Q: The surface this antibody Fv covers on human STARD7, a lipid transfer protein, takes in a lysine-bearing loop, its flanking strands and a neighbouring helical stretch.

Target: FQSSGVQHHPPEPKAQTEGNEDSEGKEQRWEMVMDKKHFKLWRRPITGTHLYQYRVFGTYTDVTPRQFFNVQLDTEYRKKWDALVIKLEVIERDVVSGSEVLHWVTHFPYPMYSRDYVYVRRYSVDQENNMMVLVSRAVEHPSVPESPEFVRVRSYESQMVIRPHKSFDENGFDYLLTYSDNPQTVFPRYCVSWMVSSGMPDFLEKLHMATLKAKN

Starting Fv: VH: QVQLQESGPGLVKPSETLSLTCTVSGGSISRYYWTWIRQPPGKGLEWIGAIYYSGETRYNPSLKSRATISVDTSKNQFSLKLSSVTAADTAVYYCAREGYDHAFDYFDSWGQGTLVTVSS VL: AIQMTQSPSSLSASVGDRVTITCRASQDIENSLSWYQQKPGKAPKLLIYKASSLQSGVPSRFAGRGSGTDFTLTISSLQPEDFATYYCLQDNIDPWTFGQGTKVEIK

This is the structural model for those sequences.
Amino acid sequence: FQSSGVQHHPPEPKAQTEGNEDSEGKEQRWEMVMDKKHFKLWRRPITGTHLYQYRVFGTYTDVTPRQFFNVQLDTEYRKKWDALVIKLEVIERDVVSGSEVLHWVTHFPYPMYSRDYVYVRRYSVDQENNMMVLVSRAVEHPSVPESPEFVRVRSYESQMVIRPHKSFDENGFDYLLTYSDNPQTVFPRYCVSWMVSSGMPDFLEKLHMATLKAKN
Amino acid sequence: QVQLQESGPGLVKPSETLSLTCTVSGGSISRYYWTWIRQPPGKGLEWIGAIYYSGETRYNPSLKSRATISVDTSKNQFSLKLSSVTAADTAVYYCAREGYDHAFDYFDSWGQGTLVTVSS
Amino acid sequence: AIQMTQSPSSLSASVGDRVTITCRASQDIENSLSWYQQKPGKAPKLLIYKASSLQSGVPSRFAGRGSGTDFTLTISSLQPEDFATYYCLQDNIDPWTFGQGTKVEIK
């Protein structure tokens, strides 16, 4: 059901397109901003803001989907390879649903204050549909009140779907990442430009290198 | 310090296939894209395409129907085949390495170049 | 494909002159631009990557600036070894495309 996994534009998100319409009910369109060797990057405006939702379609042929999936779930390992992380802790795990609540504190470009996120994540391996899924969404949690030290991000969503070229344990896969973030304050234009030119690409590069080094 | 060296015939007849090999020494072929670029005499540079060491390829659309790039990691080599050549394919052919960077493709190491002339 | 237009196509200058070469992209390429120097009969040599980052071993008289669509390469005090052809390259959107080149000649 997956042939080459190659797409020149992102698939239209089903549930998310309804929340991203202009004042006339018209769906905002994806604009390609990068078409690089390992990934393509699109963005579309978030209605009522000057921020964007981002979508990445990427391919790796030298690591397995399972390695890539597992590296993203390993919070202790992430603190070692992602130099922007100040803090990343699992606050709570719901054993019935498999959902986890995390507290994530990360650097932002000077002179911006570091931001913190409280988010729930859920992940699954779907053998029948031949994919792995990671989803995250900002939530509030009584154990993690806001701190004057950091700027709390209240609107954050992330979804990644990973599709193997062959199997979960053989090299080669495509992934589709959809990401939106509203860091609460007026976001200077140089920080939006930084996200496209440095932030997202550097994260993807570090993740790939970390996956290559992992032995799971 | 990685070094690249092009090899192959300097003269190719029209309608035949141009075939070049780039040998990489002083470094591993792993984790990089490897690139072919050409320059017709007295003219500018044209990107032909590239190959990731794991085999993934990218081609200039203007040449995609005729170009094939392959890699042999055991020999630390990659190659270019360009089919159905004409006089317009006469150029100096360079192999190059792209810097390891997911967001940026800059060519930090080049071979010396080899002139391929297409003539009957 | 993104079209890269360099100006001027050629210039004549003397040793010690400040030289500026421009490169303009047909659409926004962020900072995905690199500069190369090529002397006759030689392979191109990387000078600047990511619009403004100086490659190891390249003299500090070379400086790159710009983002978006407009970029410059400046040589602050031209030296005899700087007479060459200079090319820009965009790497933001496949296929990668070079400018047509700027030849810097001795006056």
């Amino acid at each position: 059901f997956q042939s080459s996994g190659v797409q020149h534009h992102p698939p239209e998100p089903k549930a998310q397109t309804e929340g991203n319409e202009d004042s006339e009910g018209k769906e905002q369109r994806w604009e390609m901003v990068m078409d690089k060797k390992h990934f393509k990057l699109w963005r579309r405006p978030i209605t009522g803001t000057h921020l964007y939702q981002y979508r990445v379609f990427g391919t790796y042929t030298d690591v397995t989907p399972r390695q890539f999936f597992n590296v993203q779930l390993d919070t202790e390992y992430r603190k070692k390879w992602d130099a922007l992380v100040i803090k990343l802790e699992v606050i709570e795990r719901d054993v019935v649903s498999g959902s986890e609540v995390l507290h994530w504190v990360t650097h932002f470009p000077y002179p911006m204050y570091s931001r913190d996120y409280v988010y729930v994540r859920r992940y699954s391996v779907d053998q029948e549909n031949n994919m792995m899924v990671l989803v995250s969404r900002a939530v509030e949690h009584p154990s993690v009140p806001e701190s004057p030290e950091f700027v709390r991000v209240r609107s954050y969503e992330s979804q990644m779907v990973i599709r193997p070229h062959k199997s979960f344990d053989e090299n080669g896969f495509d992934y589709l990442l959809t990401y939106s973030d509203n860091p609460q304050t007026v976001f200077p234009r140089y920080c939006v430009s930084w996200m496209v030119s440095s932030g997202m690409p550097d994260f993807l590069e570090k993740l790939h290198m970390a996956t290559l080094k992992a032995k799971n | 310090q990685v070094q690249l060296q092009e090899s192959g015939p300097g003269l190719v007849k029209p309608s035949e296939t141009l075939s070049l090999t780039c040998t990489v020494s002083g470094g591993s072929i792993s984790r990089y894209y490897w690139t072919w670029i050409r320059q017709p005499p007295g003219k500018g540079l044209e990107w032909i395409g590239a190959i990731y060491y794991s085999g993934e390829t990218r081609y200039n659309p203007s040449l995609k129907s005729r170009a094939t790039i392959s890699v042999d990691t055991s020999k630390n080599q990659f190659s270019l085949k360009l089919s159905s050549v004409t006089a317009a394919d006469t150029a100096v052919y360079y192999c190059a390495r792209e810097g390891y960077d997911h967001a940026f493709d800059y060519f930090d190491s080049w071979g010396q170049g080899t002139l391929v002339t297409v003539s009957s | 494909a993104i079209q890269m237009t360099q100006s001027p196509s050629s210039l004549s200058a003397s040793v010690g002159d400040r030289v500026t070469i421009t490169c303009r992209a047909s659409q926004d390429i962020e900072n995905s631009l690199s500069w190369y120097q090529q002397k006759p009969g030689k392979a191109p040599k990387l000078l600047i990557y990511k619009a403004s980052s100086l490659q190891s071993g390249v003299p500090s008289r070379f400086a790159g600036r710009g983002s978006g669509t407009d970029f410059t390469l400046t040589i602050s005090s031209l030296q005899p070894e700087d007479f060459a052809t200079y090319y820009c390259l965009q790497d933001n959107i496949d296929p990668w495309t070079f400018g047509q080149g700027t030849k810097v000649e001795i006056k």

Numbering is sequential along each chain; H: and L: mark the binder's heavy and light chains, and target residues have no prefix. How do the partners meet?

A: Heavy-chain loops surround Lys37 and His38, while CDR-L3 runs along Val33 to Lys36. All structures and binding changes here are computed predictions, not observations. Each design is compared with its parent, the best so far.

Q: What do H:E56N and L:D94W do?

A: Predicted binding is about the same, so the parent stays. In CDR-H2, H:Asn56 turns a glancing contact with Thr61 into a hydrogen bond. In CDR-L3, L:Trp94 keeps the backbone bond to Asp35 and rests against it, without evident net benefit.

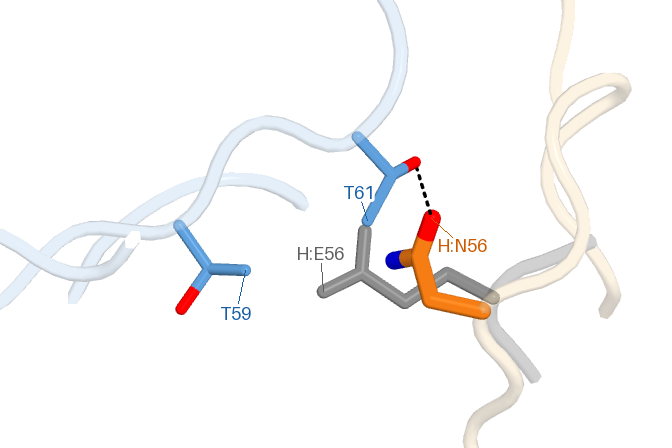
H:E56N beside Thr59 and Thr61, with the old side chain gray, the new orange and target residues blue. In every panel, a dashed line is a polar contact in that particular model; the discussion ignores those that don't recur across predictions.

Q: And H:A103E with L:W96Q?

A: This design underperforms badly in silico. In the parent, H:Ala103 of CDR-H3 touches Pro201 and L:Trp96 of CDR-L3 lies against Lys36. Polar replacements may disrupt that packing, but no reliable binding geometry emerges to show it.

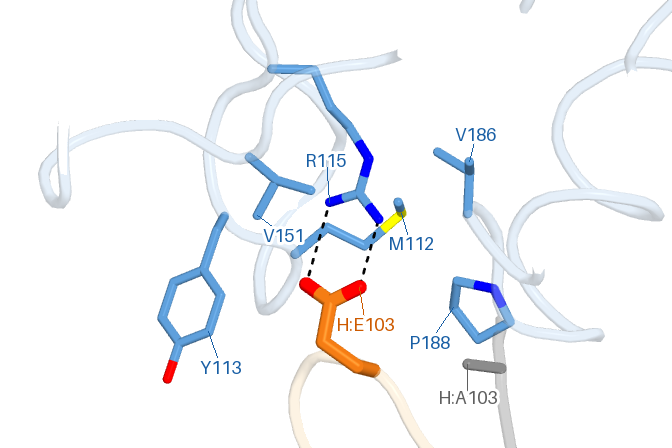
H:A103E, with the old binder overlaid on the new pose, near Met112, Tyr113 and Arg115.

Q: What about H:E98D with L:D94K?

A: The modelled interface holds level, and neither is kept. The shorter CDR-H3 acid still pairs with Lys37, and L:Lys94 adds a salt bridge to Asp35. However, the binder shifts and H:His102 loses its hydrogen bond to His208, perhaps cancelling the gain.

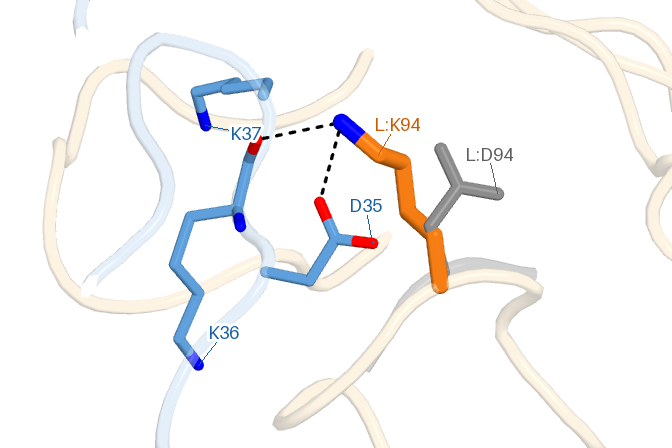
L:D94K with Asp35, Lys36 and Lys37.

Q: How do H:A50Y and L:D94Y fare?

A: The design is predicted to bind more tightly and becomes the parent. In CDR-H2, H:Tyr50 reaches Lys37, where alanine made no lasting contact. L:Tyr94 keeps the backbone bond and lies against Asp35, replacing an acid beside an acid. Either ring could be responsible.

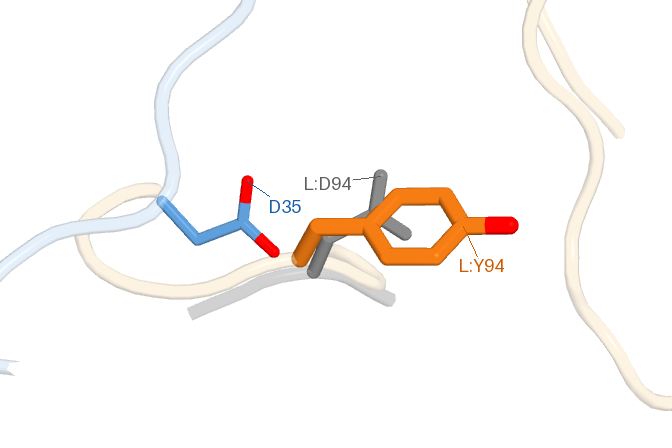
L:D94Y beside Asp35.

Q: What follows from H:Y50A with L:W96S?

A: The modelled interface deteriorates sharply, leaving the binder's placement uncertain. Both rings by Lys37 are removed, although L:Trp96 only grazes it in this parent. Since the starting design docks with H:Ala50, losing tryptophan is the likelier cause, though it is not isolated.

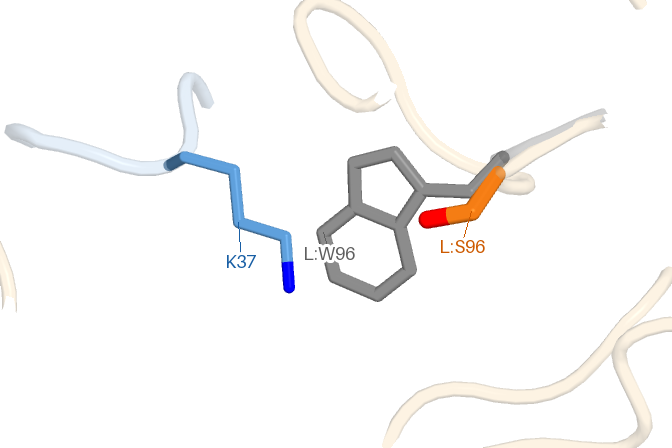
L:W96S, with the old binder overlaid on the new pose and Lys37 drawn.

Q: And H:A103N alone?

A: It outperforms the parent in silico and is carried forward. H:Asn103 preserves the backbone bond to Lys36 and the contact with Pro201, and adds a hydrogen bond to Pro201's backbone. That bond, impossible for alanine's methyl group, plausibly explains the gain.

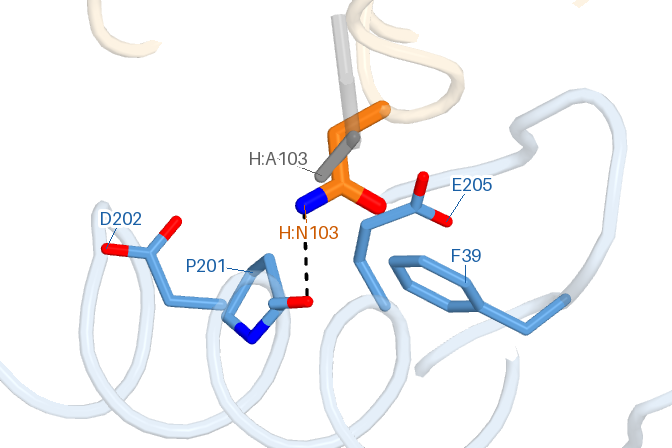
H:A103N among Phe39, Pro201, Asp202 and Glu205.

Q: What happens with H:R58W and H:H102I?

A: The pair is predicted to bind far more weakly. In CDR-H2, H:Arg58 had a salt bridge to Asp35 and a hydrogen bond to Lys36's backbone; tryptophan instead touches His8, Lys36 and Lys37. H:Ile102 retains histidine's contacts but puts a nonpolar group against Glu205. Lost polar complementarity at either site may be the cost.

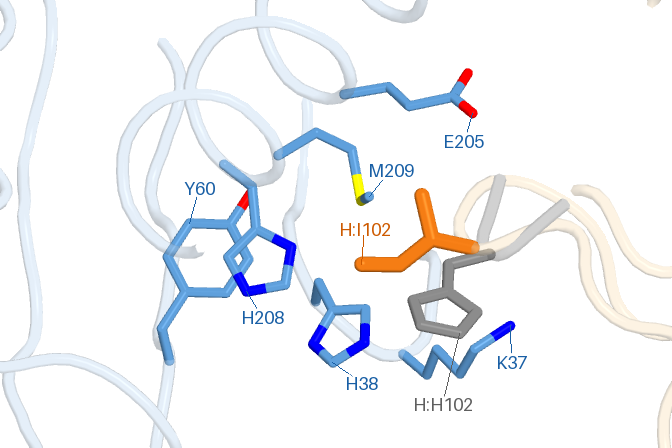
H:H102I with Lys37, His38, Glu205 and His208.

Q: How about H:D105M with L:E30N?

A: The modelled interface improves slightly, and both are kept. H:Met105 in CDR-H3 still touches Lys37 but gives up the salt bridge. In CDR-L1, L:Asn30 meets Ser197, whereas glutamate lay against Met34 and Val196. Removing a charge from that greasy patch may help.

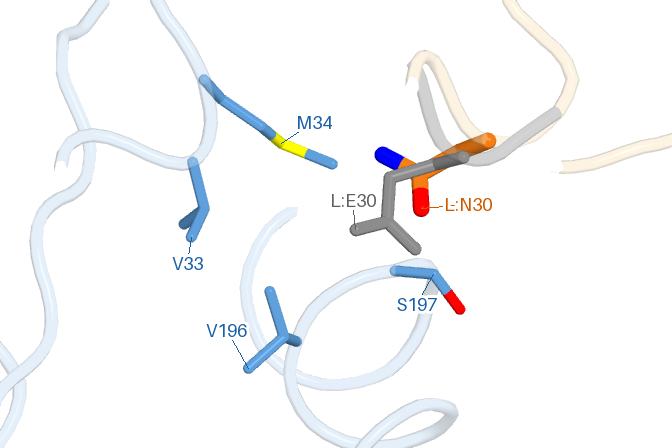
L:E30N with Val33, Met34, Val196 and Ser197.

Q: What do H:D101S and L:I93N give?

A: Slightly weaker predicted binding. H:Ser101 in CDR-H3 gains a backbone bond to Lys37, but L:Asn93 in CDR-L3 only skims Val33 and Met34, where isoleucine sat snugly. Lost hydrophobic contact could contribute.

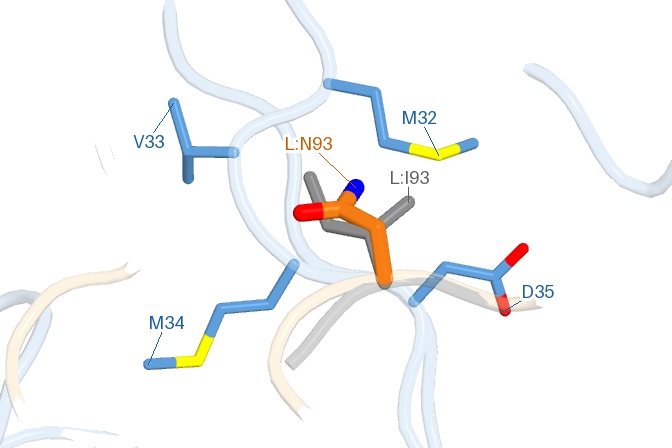
L:I93N alongside Met32, Val33, Met34 and Asp35.

Q: And H:H102N with L:W96D?

A: In silico, this design underperforms. H:Asn102 loses histidine's contact with His38 and scarcely reaches Glu205. L:Asp96 makes no stable contact where tryptophan covered Asp35 and Lys36. Both replacements seem too small to fill their sites.

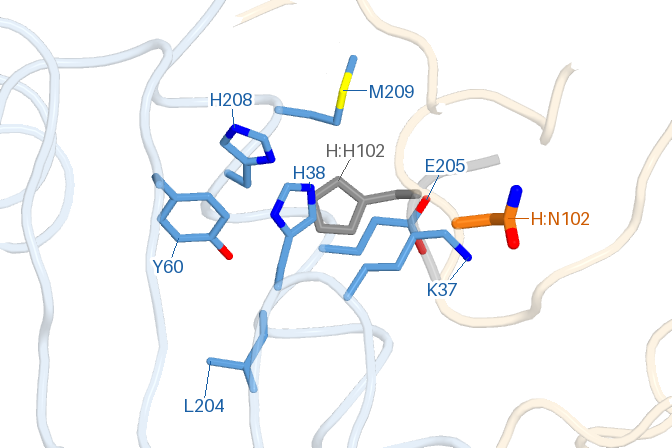
H:H102N with His38, Tyr60, Glu205 and His208.

Q: What does H:D101G do by itself?

A: The modelled interface deteriorates. Aspartate only brushes Lys37 and glycine gains a backbone bond there, so direct contacts do not explain it. Glycine may loosen CDR-H3; consistent with rearrangement, H:His102 leaves Glu205 and H:Tyr33 leaves His38.

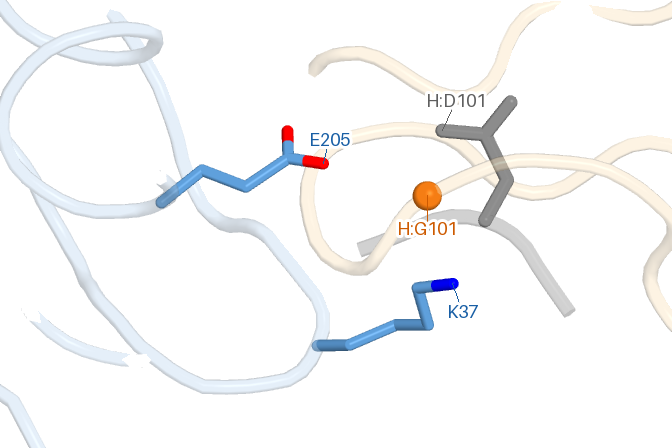
H:D101G near Lys37 and Glu205.

Q: What about H:H102Q with L:I93W?

A: Predicted binding hardly moves, and the parent stands. H:Gln102 keeps His38 and Glu205 in reach and hydrogen-bonds to His208, while L:Trp93 extends the hydrophobic contact to Met32. These appear to be workable alternatives.

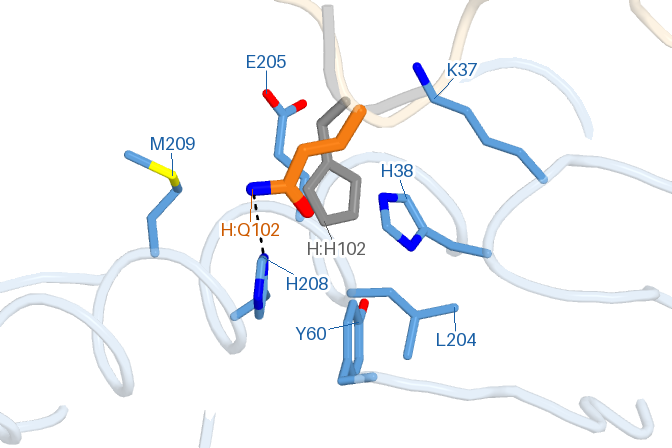
H:H102Q with His38, Glu205, His208 and Met209.

Q: And H:D101S with L:Y94K?

A: It roughly ties in silico and is not kept. H:Ser101 again bonds to Lys37 through its backbone. L:Lys94 gains a salt bridge to Asp35 and a bond to Lys36's backbone, but H:Arg58 loses those same interactions, suggesting that one cation merely replaces another.

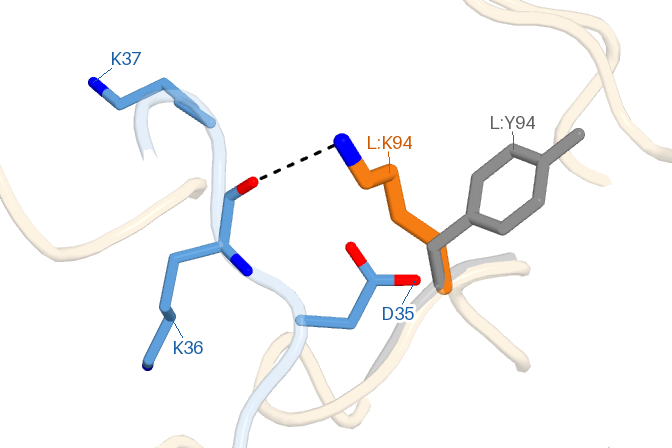
L:Y94K with Asp35, Lys36 and Lys37.

Q: How do H:S54E and L:S32W compare?

A: They slightly outperform the parent in silico and are retained. In CDR-L1, serine's hydrogen bond to Lys36 gives way to a broad ring touching Met34, Lys36, Ser197 and Pro201 and bonding to Val196's backbone. In CDR-H2, H:Glu54 trades a hydrogen bond with Thr61 for contact with Asp62, a like charge that may offset some benefit.

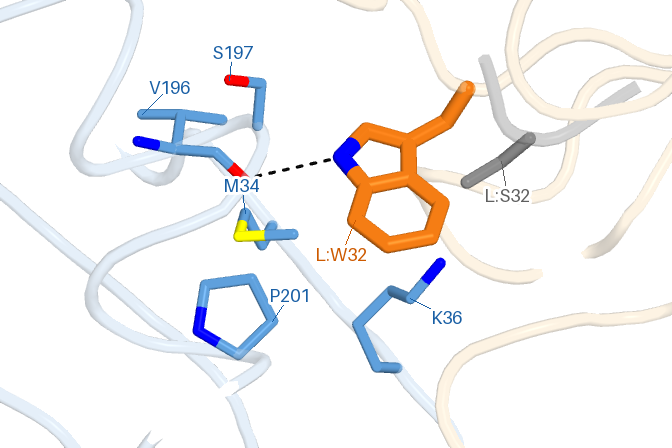
L:S32W among Met34, Lys36, Val196, Ser197 and Pro201.

Q: Which design is best overall?

A: The one carrying H:A50Y, H:S54E, H:A103N, H:D105M, L:E30N, L:S32W and L:D94Y, which is predicted to bind far more tightly than the start.

Its sequence: VH: QVQLQESGPGLVKPSETLSLTCTVSGGSISRYYWTWIRQPPGKGLEWIGYIYYEGETRYNPSLKSRATISVDTSKNQFSLKLSSVTAADTAVYYCAREGYDHNFMYFDSWGQGTLVTVSS VL: AIQMTQSPSSLSASVGDRVTITCRASQDINNWLSWYQQKPGKAPKLLIYKASSLQSGVPSRFAGRGSGTDFTLTISSLQPEDFATYYCLQDNIYPWTFGQGTKVEIK

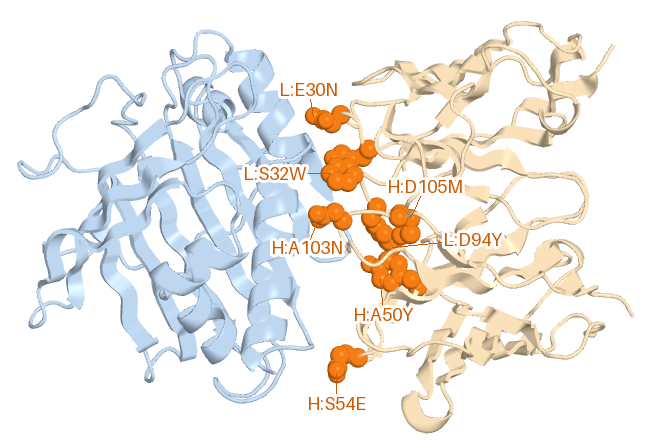
The whole final complex, with the target pale blue, the binder pale orange and substituted side chains as orange spheres.

Q: What does this target want from a binder?

A: The predictions favor enclosing Lys36, Lys37 and His38 with aromatics: H:Tyr33, H:Tyr50, L:Trp32 and L:Trp96. Opposite charges complete the enclosure, H:Glu98 pairing with Lys37 and H:Arg58 with Asp35, while L:Asn92 and L:Tyr94 hold Asp35 backbone to backbone.

Around that core, they favor a hydrophobic side chain at L:93 for Val33 and Met34, histidine or glutamine at H:102 between His38 and Glu205, and small amides facing the helical stretch at L:30 and H:103. Only the gain from H:Asn103 is isolated; the others come in pairs.

They argue against glycine at H:101 and, from paired substitutions only, against replacing L:Trp96 with a smaller polar residue or making H:58 and H:102 both hydrophobic. Extra contacts alone do not ensure tighter predicted binding, especially when they displace existing ones.